# Redesigning a nanobody against a Chloroflexota PqqD family protein

Target, a PqqD family protein from Chloroflexota: MNNYPIIHPGLTWRLLDGEAVIVSPVTGEIRVLNQVGAEIWQMVANDFTFAQIVSAITKQYGLSAKEAESDLSNFLVDLEDRGLISWQK

Starting nanobody: EVQLQESGGGLVQAGGSLRLSCAASGSIASAITAGWYRQAPGKQREVVAVITSLGITMYVDSVKGRFTISRDNAKNTVYLQMNSLKPEDTAVYYCNVKRGYYPPYDEWGKGTLVTVSS

The two are predicted to dock like this:
């Protein structure tokens, strides 16, 4: 239904040793995502859809599609609650 | 500001191979990601493959095992090796480069047409 998550414009981020460091220019807040979160973040930044990210996680970590969907949904809700992503409709 | 120029598209029979190149007018070493997207007639543009500054590659499932993205920072060029091509791969292929720190930018090439005949 909703197509895919998108990173809020204005955030800056970079990779440091496989982790993502994210800075809000408005608040100055710094967030660090571990390797798994950084991989998901990069897929979001490059316009992968929710379904495509689920497929990648399923294959990479040997999860069922159901587990991957649940884990990804929870992670993205947390990112949305923190103002780091929104959803493209 | 970086300008991107794709090359290597064309007409190929199913099962064939093509190698796309994306030449950048300046350094891409600082780019967070470089990638290839495609747009088939009547469809939205979709991601195909991405390579990060650390060399990590990501692919959509429909091309995994058949396509390989690479980059050569010394030549400021991104490549897409496309093997085992299918008619479903017919699209205009676009190169993209993203920089994830200030100033952020998102640069796109003009596209190169790939047509895969049955």
């Amino acid at each position: 239904m909703n197509n895919y998550p998108i990173i809020h414009p204005g955030l800056t981020w970079r990779l440091l040793d496989g982790e993502a460091v994210i800075v809000s220019p408005v608040t100055g807040e710094i967030r660090v995502l571990n390797q798994v979160g950084a991989e998901i973040w990069q897929m979001v930044a490059n316009d992968f859809t929710f379904a495509q990210i689920v497929s990648a996680i399923t294959k990479q970590y040997g999860l069922s599609a159901k587990e991957a969907e649940s884990d990804l949904s929870n992670f993205l809700v947390d990112l949305e609650d923190r103002g780091l992503i929104s959803w493209q409709k | 500001e970086v300008q991107l120029q794709e090359s290597g598209g064309g007409l190929v029979q199913a099962g064939g191979s093509l190698r796309l190149s994306c030449a950048a007018s300046g350094s891409i070493a600082s780019a967070i990601t470089a990638g290839w997207y495609r747009q088939a007639p009547g469809k939205q543009r979709e991601v195909v493959a991405v390579i990060t500054s650390l060399g990590i590659t990501m692919y959509v499932d429909s091309v995994k095992g058949r396509f390989t993205i690479s980059r050569d920072n010394a030549k400021n060029t991104v490549y897409l090796q496309m093997n085992s091509l299918k008619p479903e791969d017919t699209a205009v292929y676009y190169c993209n480069v993203k920089r994830g720190y200030y100033p952020p930018y998102d640069e796109w090439g003009k596209g190169t047409l790939v047509t895969v005949s049955s």

The site combined a target strand, T12 to L15, with a helical surface bearing Q42, M43 and N46 and the adjoining loop at D47 and F48. In the starting model, nanobody I32 in CDR1 lay against the strand at W13, while T33, V50 and K98 surrounded target N46. M58 in CDR2 covered target Q42, M43 and F48. From the framework, Y37 hydrogen-bonded to target N46 and D47, V47 and V60 rested on F48, and D61 engaged S55 and K59.

All structures and binding outcomes here were computed, not measured. Numbering is sequential along each chain rather than by an antibody scheme, and every substitution is in the nanobody.

## 1. S53N and Y102Q

S53 in CDR2 grazed target L15, and Y102 in CDR3 grazed target T12. The variant was predicted to bind about as well as the starting design, which was retained. It had no reliable pose, so the new amides could not be assigned contacts.

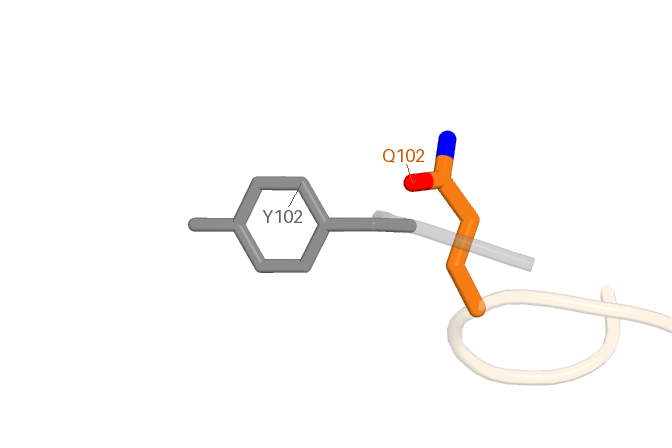
Y102Q, with no target residue close enough to draw; close-ups show old side chains in gray, new ones in orange and target residues in blue. Throughout, dashed lines are the polar contacts of just the one model drawn; the discussion ignores those that don't recur across predictions.

## 2. T52S, L54Y, Y59F and K98E

In CDR2, T52, L54 and Y59 lightly touched target Q42, G18 and F48, respectively, while K98 in CDR3 packed against N46. Predicted binding strength was lower than for the starting design, and the pose was uncertain. K98E may have put a negative charge uncomfortably near target D47, although it was not tested alone.

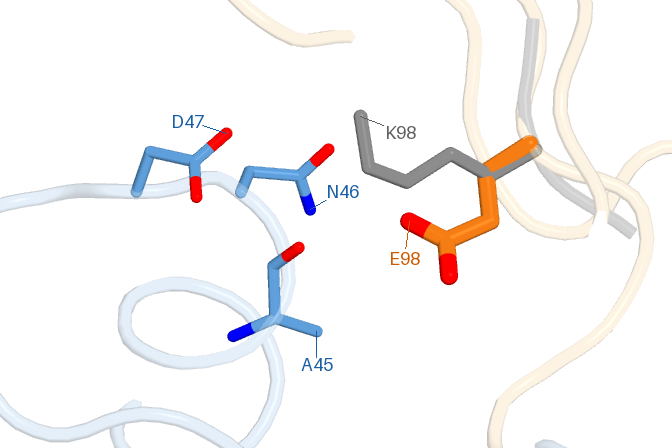
K98E, overlaid on the earlier pose, with target A45, N46 and D47.

## 3. V50L and L54I

V50 in CDR2 sat against target N46, and L54 brushed G18. As far as predicted binding went, the pair was detrimental and was dropped. No dependable pose emerged, but a longer side chain at 50 could have crowded N46.

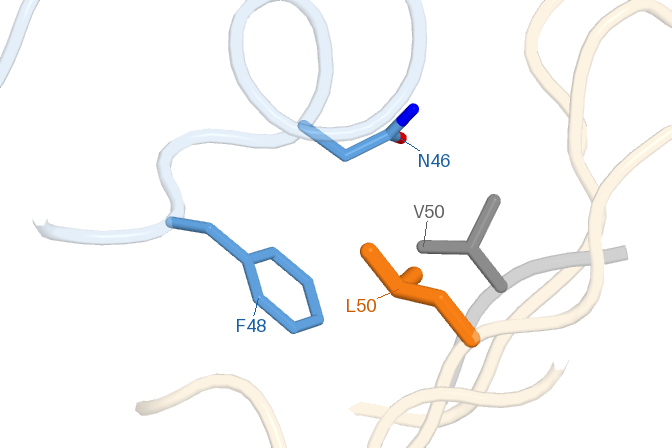
V50L with target N46 and F48.

## 4. A29S, T33N, A34V and L54G

In CDR1, A29 and A34 had no stable target contacts, whereas T33 packed against and hydrogen-bonded to target N46. L54 skimmed G18. Once these substitutions were made, the predicted interaction was preserved, and the starting design stayed in place.

N33 reproduced the threonine's contacts, while S29, V34 and G54 had no steady partners. Nanobody K98 gained a salt bridge to target D47, and Y101 settled against W13, without a net benefit. The leucine at 54 appeared dispensable in this combination.

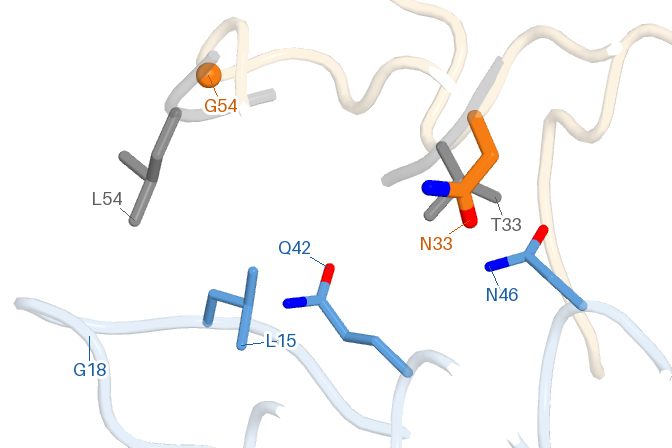
T33N and L54G with target L15, G18, Q42 and N46.

## 5. G100N and Y101I

In CDR3, G100 had no persistent contact, and Y101 only grazed target W13 and R14. The variant was predicted to bind worse than the starting design. It could not be placed reliably, though replacing glycine may have restricted the loop's backbone.

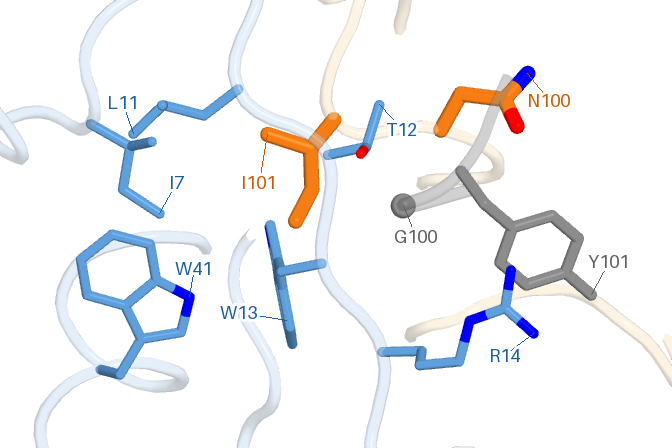
G100N and Y101I, overlaid on the earlier pose, near target T12, W13 and R14.

## 6. Y59H, K98F, Y101V and Y102T

The three tyrosines made glancing contacts: Y59 with target F48, Y101 with W13 and R14, and Y102 with T12. K98 lay against N46. Computed binding strength fell below that of the starting design, with no settled pose. Phenylalanine may have suited the polar surroundings of target N46 and D47 poorly, but the lost tyrosines could also have mattered.

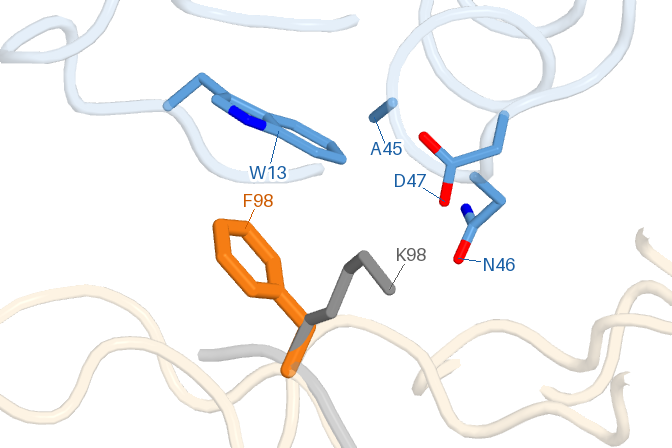
K98F, overlaid on the earlier pose, with target W13, A45, N46 and D47.

## 7. V50P, Y59W, G100A and Y101L

V50 packed on target N46, Y59 brushed F48, G100 had no steady partner, and Y101 skimmed W13 and R14. For predicted binding, the combination was detrimental and was discarded. The pose was unresolved. Proline lacks a backbone NH and could have disturbed the nanobody strand at 50.

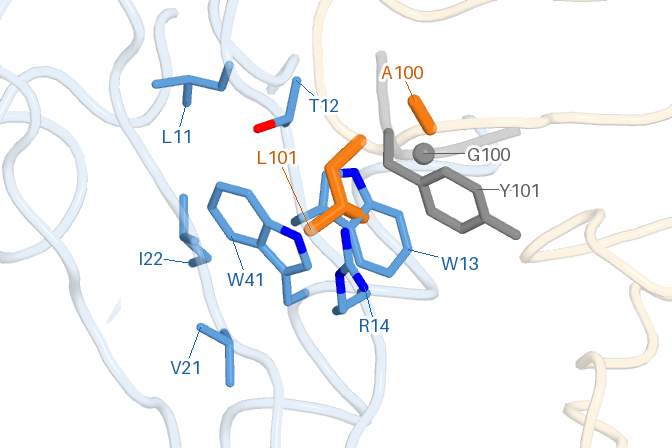
G100A and Y101L, overlaid on the earlier pose, near target T12, W13 and R14.

## 8. L54F and G100A

L54 just reached target G18, and G100 made no lasting contact. With both replaced, the modelled interaction was weaker than in the starting design. The original contacts did not explain the loss, and no trustworthy new pose was available.

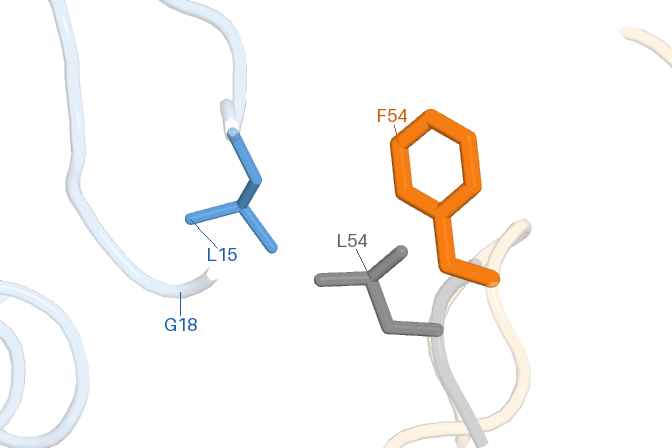
L54F with target L15 and G18.

## 9. I32Y, T33N, G100F and Y101I

I32 packed on target W13, and T33 hydrogen-bonded to N46. G100 had no regular partner, while Y101 grazed W13 and R14. The variant was predicted to bind about as well as the starting design and was not adopted.

Y32 lost W13, N33 only brushed W13 and N46, and I101 skimmed T12 and W13. However, F100 packed against target W13 and A45, and nanobody K98 formed a salt bridge with D47. Gains and losses plausibly cancelled. Glycine was evidently not essential at 100, so lost flexibility alone was an inadequate account of the earlier results.

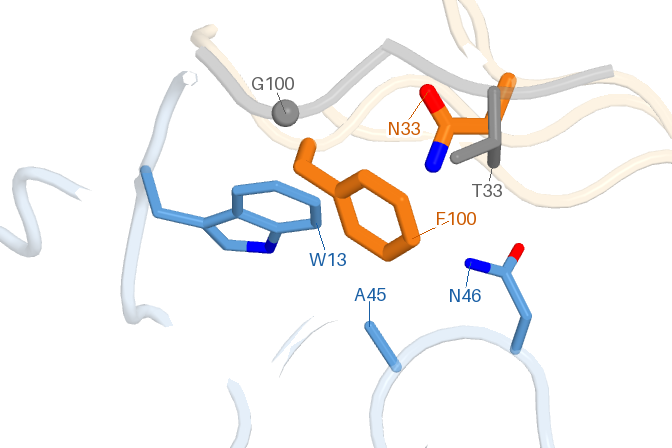
G100F and T33N with target W13, A45 and N46.

## 10. Y59H and Y101F

Y59 lay at the margin of target F48, and Y101 at the margins of W13 and R14. Predicted binding strength was lower than for the starting design. The variant lacked a reliable pose, and such light original contacts offered no clear explanation.

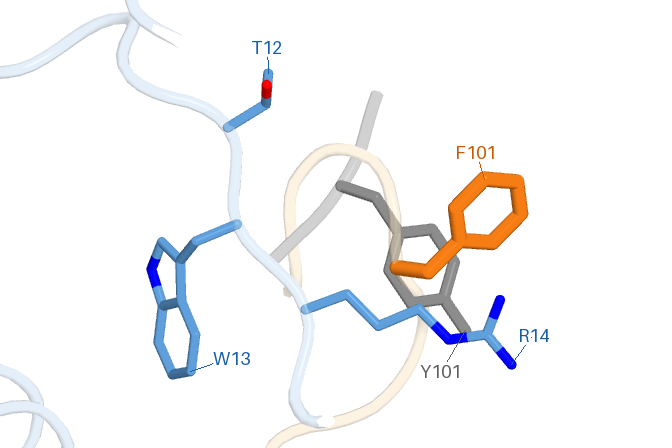
Y101F with target T12, W13 and R14.

## 11. I32N and Y101E

I32 rested on target W13, while Y101 lightly touched W13 and R14. In terms of predicted binding, the pair was beneficial, and it became the best design so far.

N32 kept the packing on W13. E101 packed against target R14, formed a salt bridge with it, and made a backbone-to-backbone hydrogen bond with W13. A carboxylate complements arginine in a way that the hydrophobic replacements at 101 could not. That was a plausible source of the gain, although I32N may have contributed.

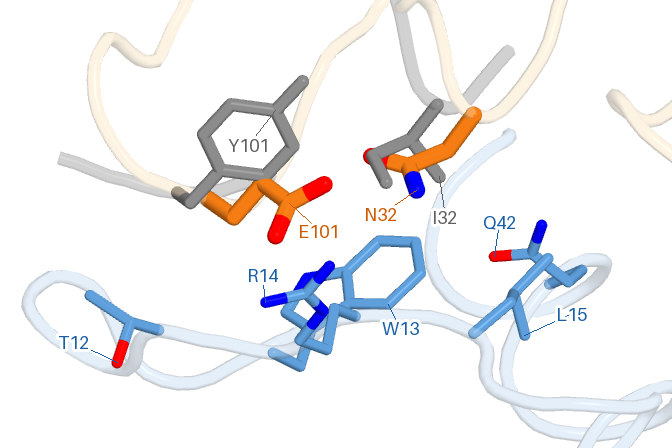
I32N and Y101E with target W13, R14 and L15.

## 12. N32D, T33N, T52D and R99L

N32 packed on target W13, T33 hydrogen-bonded to N46, and T52 now packed on Q42. R99 in CDR3 had no stable contact. Once all were substituted, the predicted interaction was strengthened, and this became the best design so far.

D32 kept W13, added packing and a salt bridge with target R14, and hydrogen-bonded to the L15 backbone. N33 hydrogen-bonded to both Q42 and N46. D52 packed on L15 and Q42 and hydrogen-bonded to Q42, while L99 stayed disengaged. In CDR3, Y102 gained packing on target T12, but E101 lost its W13 backbone bond and R14 packing.

The grip on the target strand had thus shifted toward CDR1. T33N had already appeared in two neutral combinations, so any benefit from it probably depended on its neighbours.

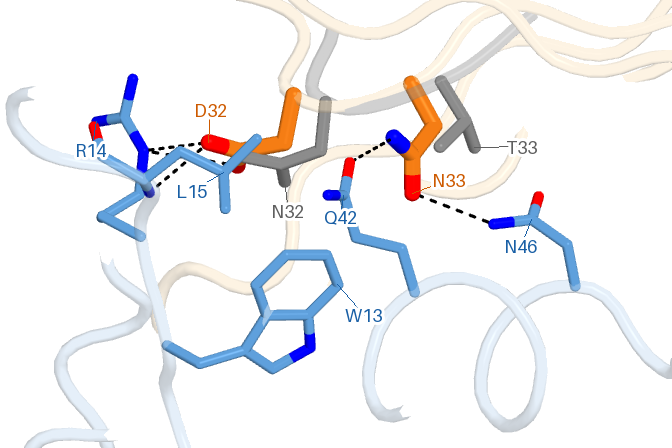
N32D and T33N with target W13, R14, L15, Q42 and N46.

## 13. S30V, D52N, Y59K and N96S

The backbone of S30 in CDR1 hydrogen-bonded to target R14, and D52 engaged L15 and Q42. Y59 brushed F48, and N96 in CDR3 brushed N46. The variant was predicted to bind far worse than design 12, which was kept.

V30 lost R14, and N52 retained the Q42 hydrogen bond but not the packing. K59 of the nanobody still grazed target F48, and S96 had no steady contact. Branched valine may have shifted the CDR1 backbone, while the changes at 52 and 59 made the nanobody more positive, perhaps unfavorably for a site containing R14.

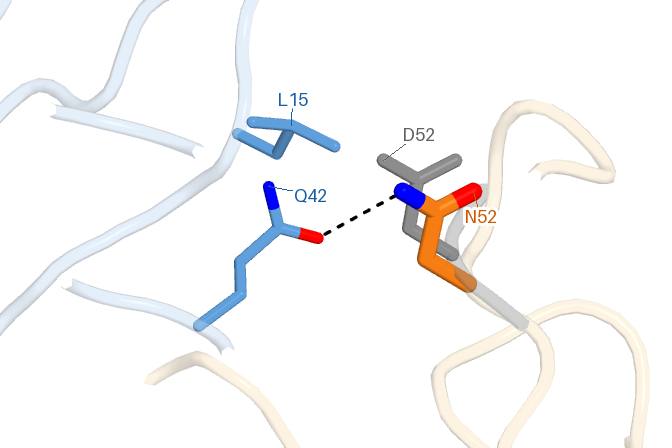
D52N with target L15 and Q42.

## 14. S30N and N33D

S30 bound target R14 through its backbone, and N33 hydrogen-bonded to Q42 and N46. Predicted binding strength was far lower than for design 12, and no convincing pose was found. Aspartate resembles asparagine in shape, but its side chain cannot ordinarily donate a hydrogen bond, which might have broken the link to the target amides. S30N remained a possible contributor.

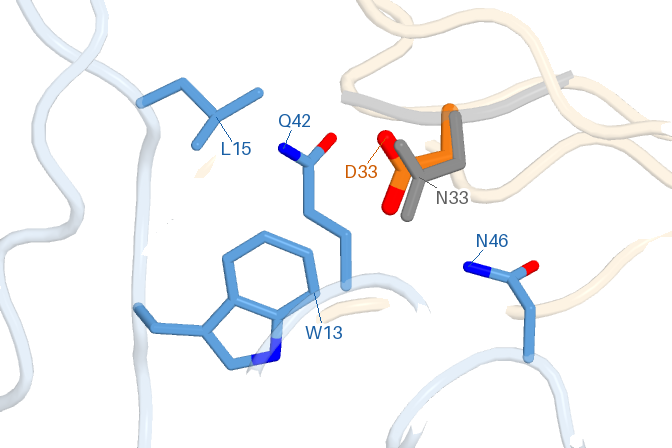
N33D, overlaid on the earlier pose, with target W13, L15, Q42 and N46.

## 15. D32I and N33S

D32 engaged target W13, R14 and L15, while N33 linked Q42 and N46. For predicted binding, the pair was detrimental, and design 12 stood.

I32 kept only the W13 packing, and S33 only the N46 hydrogen bond. Isoleucine could offer no salt bridge, and serine was probably too short to span both target amides.

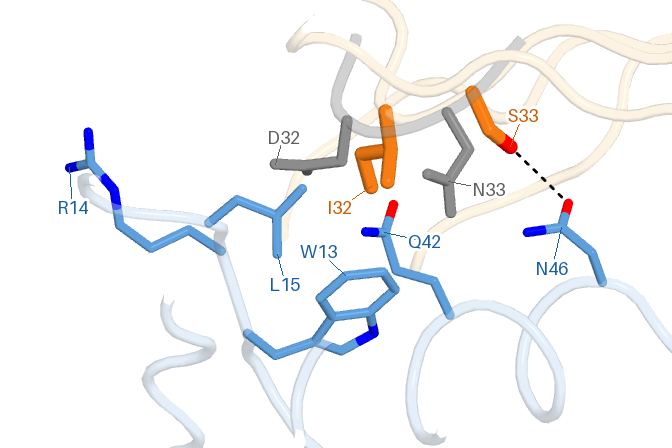
D32I and N33S with target W13, R14, L15, Q42 and N46.

## 16. L99D and E101S

L99 had no steady partner, and E101 by now only skimmed target T12, W13 and R14. After these substitutions, the modelled interaction was severely undermined relative to design 12.

D99 formed a salt bridge with target R14, S101 hydrogen-bonded to it, and K98 paired with target D47. However, nanobody D32 lost its R14 packing and L15 backbone bond, and M58 lost target M43. CDR3 may have competed with CDR1 for the arginine, gaining salt bridges at the expense of a better overall fit.

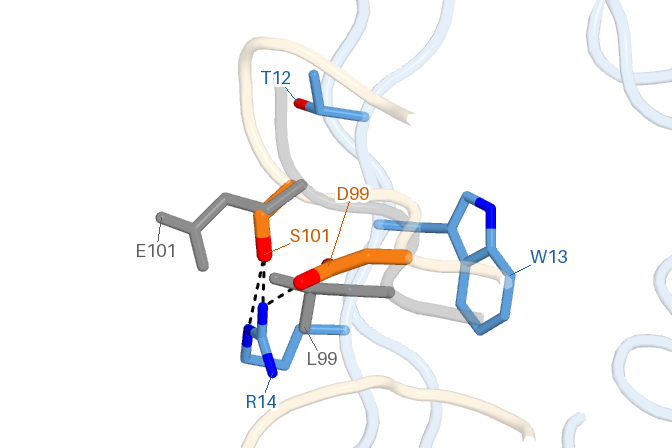
L99D and E101S with target T12, W13 and R14.

## 17. S30N and Y102E

S30 made its backbone hydrogen bond to target R14, and Y102 packed on T12. The variant was predicted to bind better than design 12 and became the best design so far.

N30 kept the backbone bond, and E102 had no steady contact, so the contacts at these positions did not explain the gain. Extra negative charge in the vicinity of target R14 was one possibility. The tolerance of S30N here also made N33D the likelier cause of the loss in design 14.

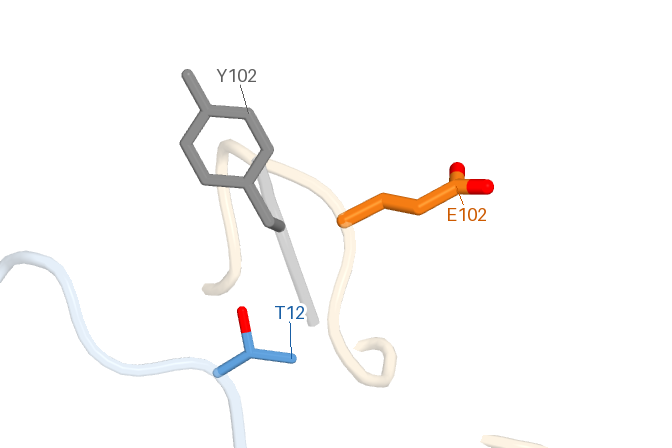
Y102E with target T12.

## 18. D32N and N33I

D32 packed on target R14 and L15, with a salt bridge to the former and a hydrogen bond to the latter's backbone. N33 hydrogen-bonded to Q42 and N46. Computed binding strength was far below that of design 17, and the pose became unreliable. Neutralizing 32 would have removed the salt bridge, and isoleucine at 33 could make no side-chain hydrogen bonds, but their effects were not separated.

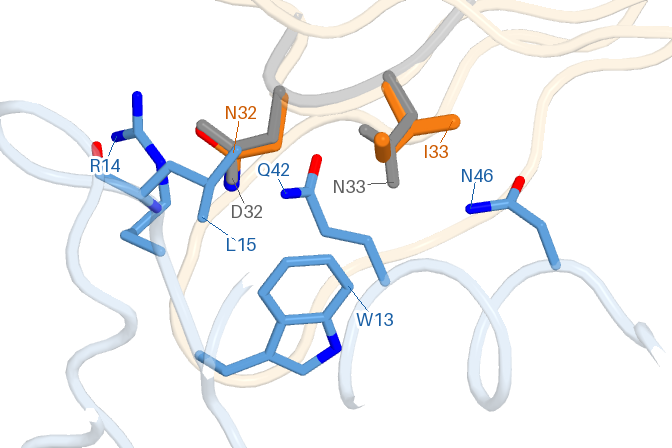
D32N and N33I, overlaid on the earlier pose, with target R14, L15, Q42 and N46.

## The final design and what the target favors

Design 17 was the best overall, carrying S30N, I32D, T33N, T52D, R99L, Y101E and Y102E. It was predicted to bind far better than the start, with moderate confidence in the modelled interface.

Final nanobody: EVQLQESGGGLVQAGGSLRLSCAASGSIANADNAGWYRQAPGKQREVVAVIDSLGITMYVDSVKGRFTISRDNAKNTVYLQMNSLKPEDTAVYYCNVKLGEEPPYDEWGKGTLVTVSS

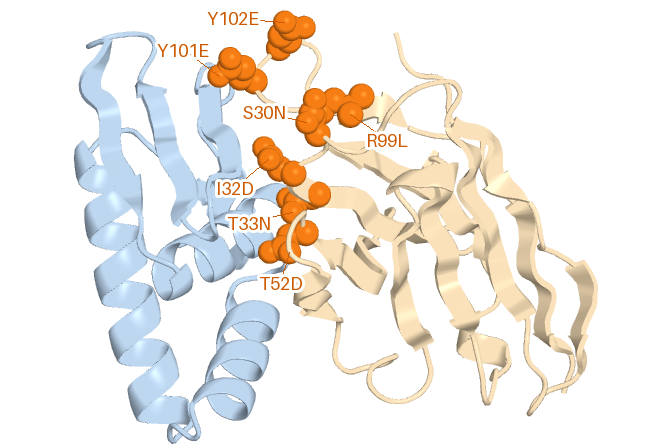
The whole final complex, with the target in pale blue, the nanobody in pale orange and side chains that differ from the start as orange spheres.

The predictions favored a polar CDR1 connecting the target's strand and helix. That meant aspartate at 32 for target R14 and the L15 backbone, asparagine at 33 for Q42 and N46, and serine or asparagine at 30, with its backbone bonded to R14. D52 lay against target L15. Glutamates at 101 and 102 accompanied gains, though neither ended with a firm contact.

The rest of the interface kept its original residues. Compact V50 and the long K98 side chain packed on target N46, with K98 also bonding to the A45 backbone. M58 covered target Q42 and M43, V47 and V60 covered F48, Y37 hydrogen-bonded to N46 and D47, and D61 engaged S55 and K59. M58 and these framework positions were never varied.

The predictions argued against removing the charge at 32, placing an acidic or hydrophobic residue at 33, replacing V50 with leucine or proline, or exchanging K98 for glutamate or phenylalanine. They also cautioned against an acid at 99 that might compete for target R14. Every substitution was made alongside others, so these preferences remained inferences from combinations.